Reading a nanobody interface on CheY

An aspartate at the junction of a loop and a strand was the distinctive residue of this site, a negative charge beside exposed hydrophobic side chains. It belonged to the target, the chemotaxis protein CheY from Verrucomicrobiota. Structures and outcomes here were all computed, with each effect judged from a modelled interface rather than measured.

Target sequence: MSSPRTILLTDDEPHIRKFIGLVLRQFDQPRILEAADGAIAVQLYAQEKPDLVLLDVNMPNLDGLQALAQIKQHDPDALVVMLTSLANRHTVEECLRLGAADYIRKDTPRDELTARFQEIISDCFGEQPVPPV

Starting nanobody: QVQLQESGGGLVQAGGSLRLSCAASGTRRRFRLRGWYRQAPGKEREFVATIFFSGFTLYADSVKGRFTISRDNAKNTVYLQMNSLKPEDTAVYYCAVSKSLGEEPDYWGQGTQVTVSS

Predicted starting complex, target first:
């Protein structure tokens, strides 16, 4: 039995978390931890050490950039992918400079979003149907 | 398991151009940063450029405007176009893969020598 797959899903909107959670459960039923703000996300990261963090950029309290910085300060190996409704160059550059692995726009159509998560999850957890070299 | 193979290095006069290639092979495709580092004799290895899975690029200040990183996902290859080369660009150039920009790369290539003569 391989290690449990744990994903921390952080977004301040419950319907977004529900939607993304349903998409993520298609990928071999990972354990999904939910956080409604950045402070909770930082706390859950320290306690649970998830394999992947999905982190909303625009949150009203401790925002995603601040949470990202704290998570990376605690664990430089943390794998964090940012979720954003707005992808201006400045915000994206700052996320990546702070150590995010990449970003995904939340307004990505459902089929494309599923494909992006499939790539991320396969890469993160090592389940890769890779053709023989 | 992941192998990185650099090519395209060589000797060039100042002001010239070179294009480096980094082909990745192995049993895994990774949602990770691919980038270039370089090490001049007697100096520490330094960051040159990286490209994210989304296509966003970052460069060291010393190469901005002169170097361009790009990729061909079908060939699983990353390129570094180096224009307006200076003697200070002389170094061994390494392709690398890491989880994020702030972390030590997980995989390194063997390196390719770039020598810029004045």
């Amino acid at each position: 039995m391989s290690s449990p797959r744990t994903i921390l899903l952080t977004d301040d909107e419950p319907h977004i978390r529900k939607f993304i959670g349903l998409v993520l459960r298609q990928f071999d039923q990972p354990r999904i931890l939910e956080a409604a703000d950045g402070a909770i996300a930082v706390q859950l990261y320290a306690q649970e050490k998830p394999d992947l963090v999905l982190l909303d950029v625009n949150m009203p309290n401790l925002d995603g950039l601040q949470a990202l910085a704290q998570i990376k300060q605690h664990d430089p190996d943390a794998l964090v992918v940012m979720l954003t409704s707005l992808a201006n160059r400045h915000t994206v550059e700052e996320c990546l400079r702070l150590g995010a692995a990449d970003y995904i726009r939340k307004d990505t159509p459902r089929d494309e979003l599923t494909a992006r998560f499939q790539e991320i999850i396969s890469d993160c957890f090592g389940e890769q149907p890779v053709p023989p070299v | 398991q992941v192998q990185l193979q650099e090519s395209g290095g060589g000797l060039v006069q100042a002001g010239g151009s070179l294009r480096l290639s980094c082909a990745a092979s192995g049993t895994r495709r990774r949602f990770r940063l691919r980038g270039w580092y370089r090490q001049a004799p007697g100096k520490e290895r330094e960051f040159v450029a990286t490209i994210f899975f989304s296509g966003f690029t970052l460069y060291a200040d010393s190469v901005k405007g002169r170097f361009t990183i790009s990729r061909d996902n079908a060939k699983n290859t990353v390129y570094l176009q180096m224009n307006s080369l200076k003697p200070e660009d002389t170094a061994v150039y390494y392709c690398a893969v890491s989880k994020s920009l702030g972390e030590e790369p997980d995989y390194w290539g063997q390196g390719t020598q770039v020598t810029v003569s004045s």

Numbering ran sequentially along each chain, without an antibody scheme. The aspartate was Asp102, hydrogen-bonded to Phe53 and Ser54 in the binder's CDR2. Around it, binder Phe52 and Phe56 covered target Leu96, while Phe31 in CDR1 met target Ile120 and Asp123. Each variant was made from, and compared with, the best design so far, called the reference.

Under F53I with L58R, predicted affinity went down. In CDR2, Phe53 had rested against target Arg116 and Glu119, and Leu58 against target Glu93. Arginine might seem a natural partner for glutamate, but the variant could not be placed reliably, so no such pairing could be established. The starting design remained the reference.

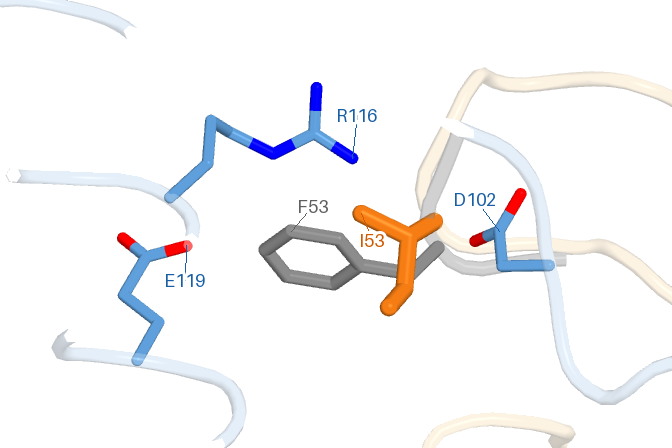
F53I, laid onto the earlier design's pose, near target Asp102, Arg116 and Glu119, with the old side chain gray, the new one orange and target residues blue. Dashes in these pictures mark polar contacts in a single prediction; the text follows the consensus of the predictions, so the two can differ.

The verdict on F52W with K99S was reduced predicted binding. Phe52 had fitted against target Leu96, Ala101 and Asp102, whereas Lys99 in CDR3 only grazed target Asp77 and Ala101. Tryptophan may have been too bulky, but without a dependable model of the complex this remained conjecture.

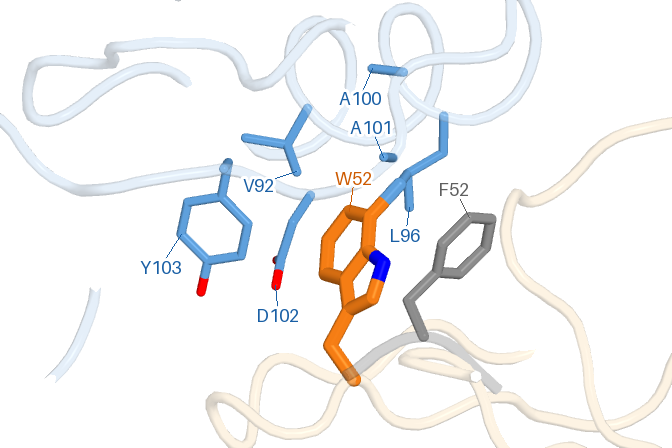
F52W among target Leu96, Ala101, Asp102 and Tyr103.

With F53N and F56V made, binding was expected to be poorer. Phe56 had lain along a target helix at Arg89, Glu93 and Leu96. Small, polar asparagine and short, branched valine both lack the broad face of a ring, so lost surface was a plausible cause, although no clear binding arrangement emerged.

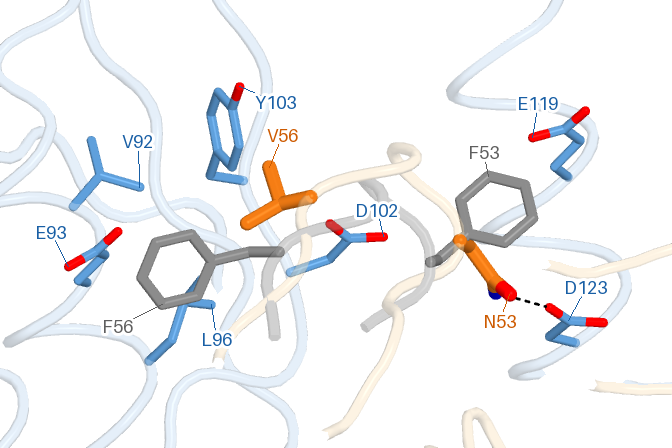
F53N and F56V with target Glu93, Leu96, Asp102 and Glu119.

Under R28N with F56L, modelled affinity fell. Arg28 in CDR1 had made no lasting contact, which cast suspicion on the loss of the Phe56 ring. Leucine preserves hydrophobic character but has less reach. The variant's position on the target was uncertain, so its contacts could not be checked.

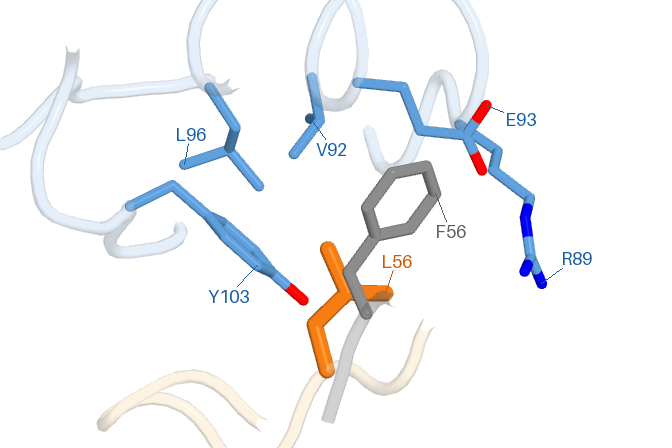
F56L beside target Arg89, Val92, Glu93, Leu96 and Tyr103.

For F31W with S54D, the verdict was weaker predicted binding. Ser54 had hydrogen-bonded to target Asp102 through both backbone and side chain, and touched target Tyr103. An aspartate there would set one negative charge against another, while tryptophan would enlarge the ring facing target Ile120. Either could have hurt, and the prediction settled on no trustworthy complex.

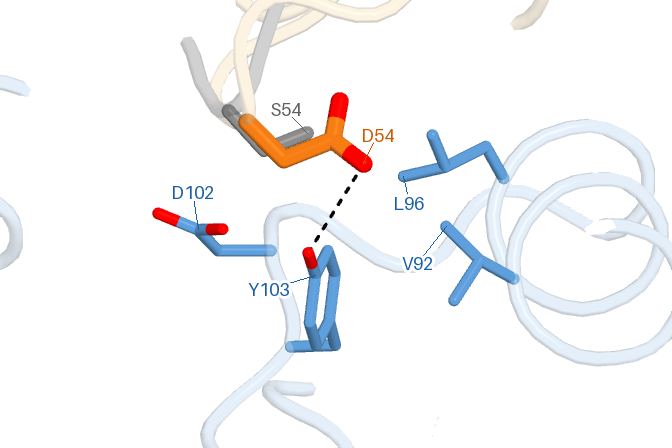
S54D next to target Asp102 and Tyr103.

With L101F and E104P made, binding was expected to be much better. In CDR3, Leu101 had only brushed target Leu96, whereas Phe101 lay against target Arg97, whose long chain and positive charge can both suit a ring. Neither Glu104 nor Pro104 held a steady contact, though proline may have stiffened the loop. Binder Leu58 also reached Arg97, and binder Arg29 gained a salt bridge to target Glu127. The credit belonged to the pair, and this variant became the reference.

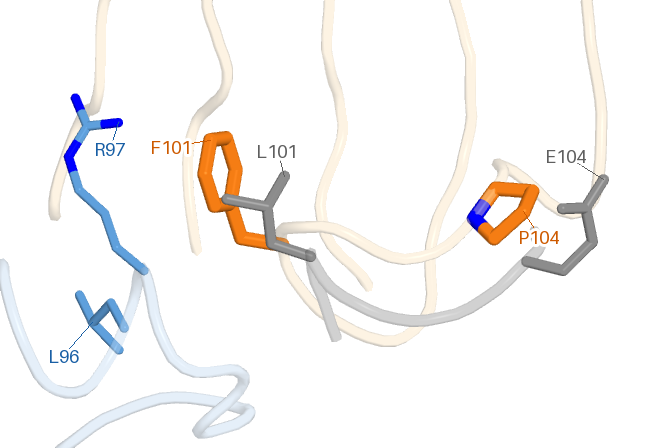
L101F and E104P, shown with target Leu96 and Arg97.

Under F56L with L58Y, predicted affinity dropped sharply. In the new reference, Phe56 spanned target Arg89, Val92, Glu93, Leu96 and Tyr103, and Leu58 met target Glu93 and Arg97. Moving the ring along CDR2 apparently did not compensate for its removal, though the variant gave no reliable geometry to examine.

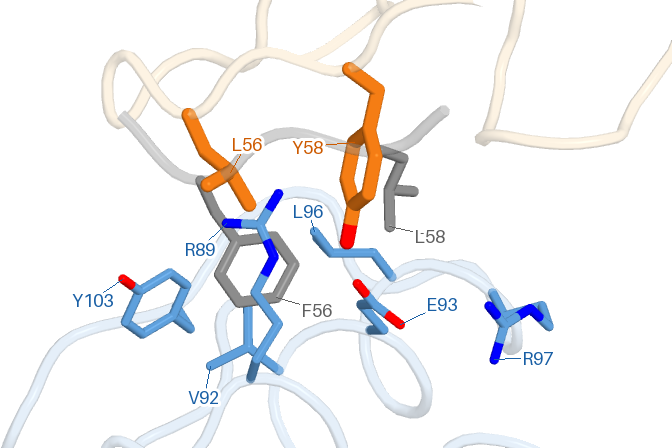
F56L and L58Y along target Arg89, Glu93, Leu96 and Arg97.

The verdict on K99R with E103N was improved predicted binding. Binder Glu103 had sat close to target Asp77, a like charge. Neutral Asn103 removed that apparent repulsion and hydrogen-bonded to the backbone of target Pro76. Arg99, like the lysine before it, scarcely reached target Ala101, so E103N offered the more evident explanation, although it was not tested alone. Despite losing the bridge between binder Arg29 and target Glu127, the variant became the reference.

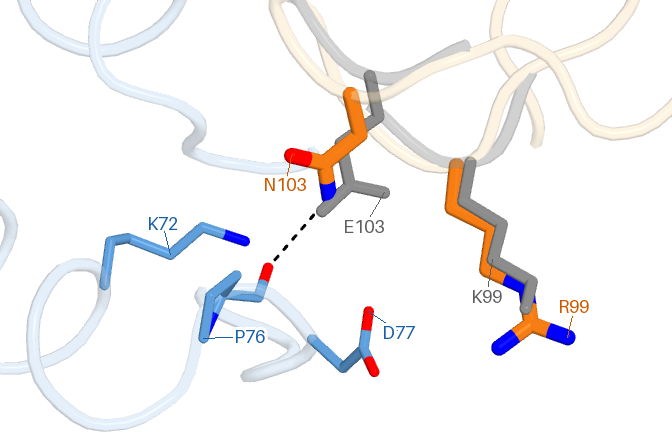
E103N and K99R, shown with target Lys72, Pro76 and Asp77.

With F52I and F101L made, binding was expected to be far poorer. Ile52 kept target Leu96 and Asp102 but exchanged Ala101 for Tyr103, and binder Leu101 met target Leu96 and Arg97. In CDR1, Arg29 lost its hold on target Asp123, and Phe31 left target Val81 while gaining Glu119. The smaller side chains still made contact, but may have seated the nanobody differently.

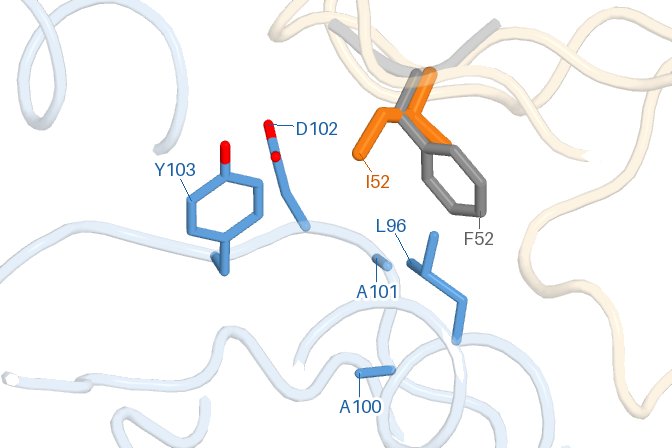
F52I among target Leu96, Ala101, Asp102 and Tyr103.

Under R28N with F56L, now applied to the current reference, modelled affinity fell steeply. Position 28 made no steady contact before or after. Leu56 retained target Leu96 and Tyr103 but no longer reached Arg89, Val92 or Glu93, suggesting that the ring was needed to cover the helix. Binder Phe31 also lost target Val81 and Ala101, and binder Arg29 its hydrogen bond to the backbone of target Asp123.

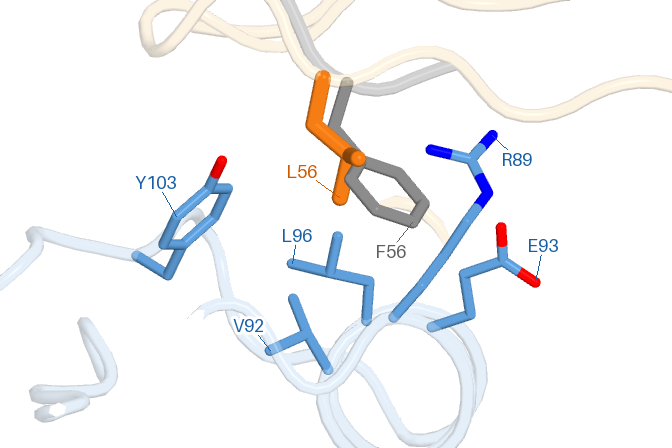
F56L facing target Arg89, Val92, Glu93, Leu96 and Tyr103.

The verdict on F53L with F101L was greatly reduced predicted binding. Leu53 kept the backbone hydrogen bond to target Asp102, which requires no particular side chain, but lost contact with target Glu119. Binder Leu101 only skimmed target Arg97 and Leu96, and binder Phe31 lost part of its seat. New hydrogen bonds from binder Ser100 and Asn103, to the target's Gly99 backbone and Asp77 respectively, seemingly could not offset the lost packing.

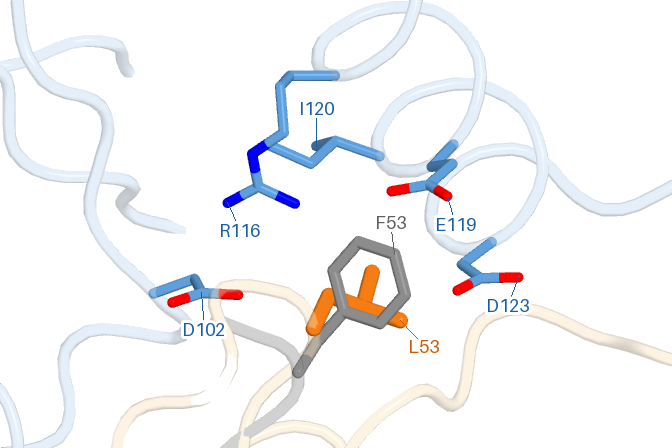
F53L near target Asp102, Arg116 and Glu119.

With R29N and F52L made, binding was expected to be much weaker. Arg29 had lain against target Asp123 and hydrogen-bonded to its backbone, while the shorter Asn29 hardly reached it. Leu52 lost target Ala101, as isoleucine had, and binder Phe31 lost target Val81, Ala101 and Asp102. Binder Phe101 gained target Leu96, but both CDR1 and CDR2 appeared to fit less well.

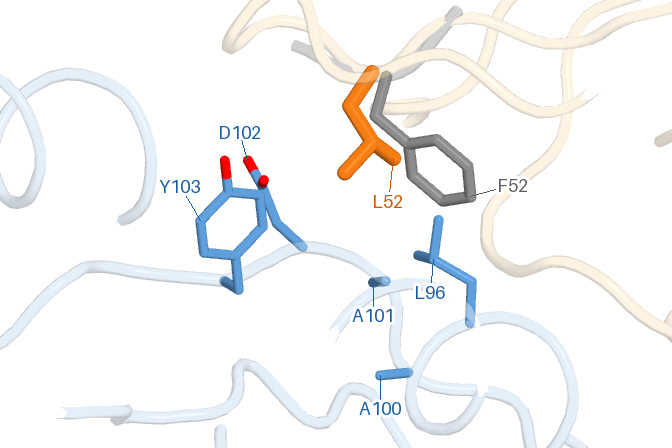
F52L with target Leu96, Ala101, Asp102 and Tyr103.

Under R32K with F56I, predicted affinity declined greatly. Arg32 in CDR1 had formed a salt bridge with target Asp123, which Lys32 only grazed, so equal charge did not ensure equal geometry. Ile56, like leucine, kept just target Leu96 and Tyr103. The backbone hydrogen bond from binder Thr57 to target Arg89 also disappeared, as did the bond from binder Asn103 to target Pro76.

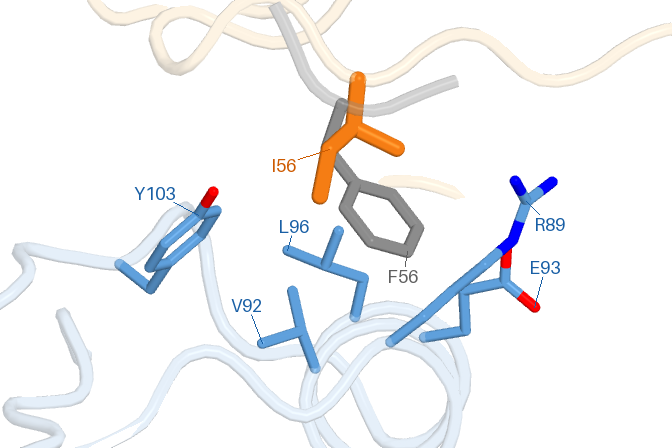
F56I beside target Arg89, Val92, Glu93, Leu96 and Tyr103.

For F52L with S100F, the verdict was much poorer predicted binding. Ser100 in CDR3 had touched target Gly99, while Phe100 reached target Asp77, Leu79 and Ala101. Leu52 again lost Ala101, binder Phe53 lost its backbone bond to target Asp102, and binder Phe31 left target Ala101 and Asp123. The new ring may have displaced its neighbours, though F52L could also account for the decline. A restored bridge from binder Arg29 to target Glu127 did not rescue the variant.

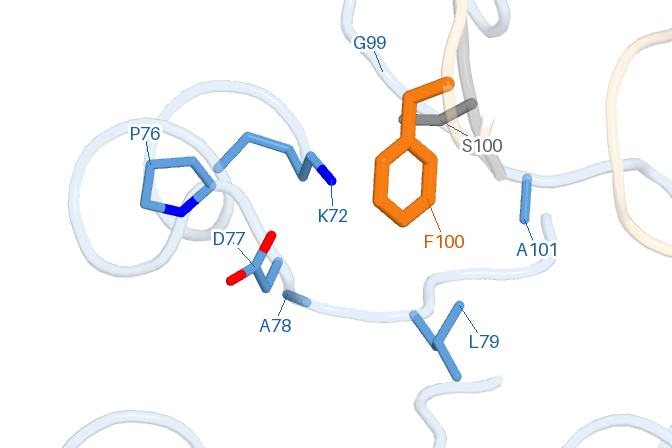
S100F near target Asp77, Leu79, Gly99 and Ala101.

With S54D and L58I made, binding was expected to be far worse. Aspartate again replaced the hydroxyl bonded to target Asp102, and isoleucine altered the branching of the side chain beside target Glu93 and Arg97. Charge repulsion would fit both S54D variants, but neither yielded a credible complex or isolated the substitution.

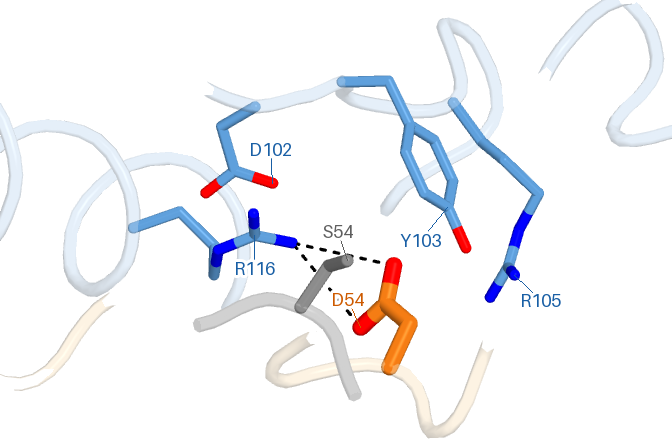
S54D with target Asp102, Tyr103, Arg105 and Arg116.

The best design overall carried L101F, E104P, K99R and E103N, all in CDR3. It was predicted to bind far better than the start, with a confidently modelled interface.

Final nanobody: QVQLQESGGGLVQAGGSLRLSCAASGTRRRFRLRGWYRQAPGKEREFVATIFFSGFTLYADSVKGRFTISRDNAKNTVYLQMNSLKPEDTAVYYCAVSRSFGNPPDYWGQGTQVTVSS

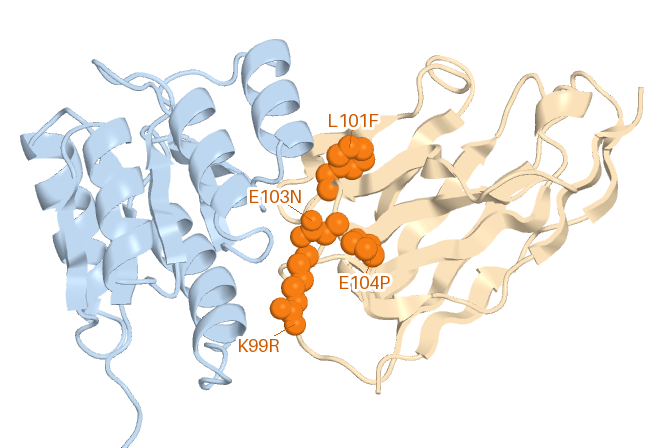
The whole final complex, with the target pale blue, the binder pale orange and side chains that differ from the start as orange spheres.

Since substitutions came in pairs, the preferences at single positions were inferences. The predictions favored a core of binder phenylalanines: Phe52 over target Leu96 and Ala101, Phe56 across the helix from target Arg89 to Leu96, Phe53 against target Glu119, and Phe31 between target Val81 and Ile120. Variants with aliphatic replacements at 52, 53 or 56, or tryptophan at 31 or 52, all fared worse. They also favored binder Phe101, accompanied by Pro104, and Leu58 against target Arg97.

At the target's acidic residues, the predictions favored a small neutral hydrogen-bond donor, Ser54, for Asp102, the long binder arginines at 29 and 32 for Asp123, and a neutral amide, Asn103, near Asp77. They argued for avoiding negative charges beside these aspartates, and for refusing new contacts at the rim if they came at the expense of the aromatic core.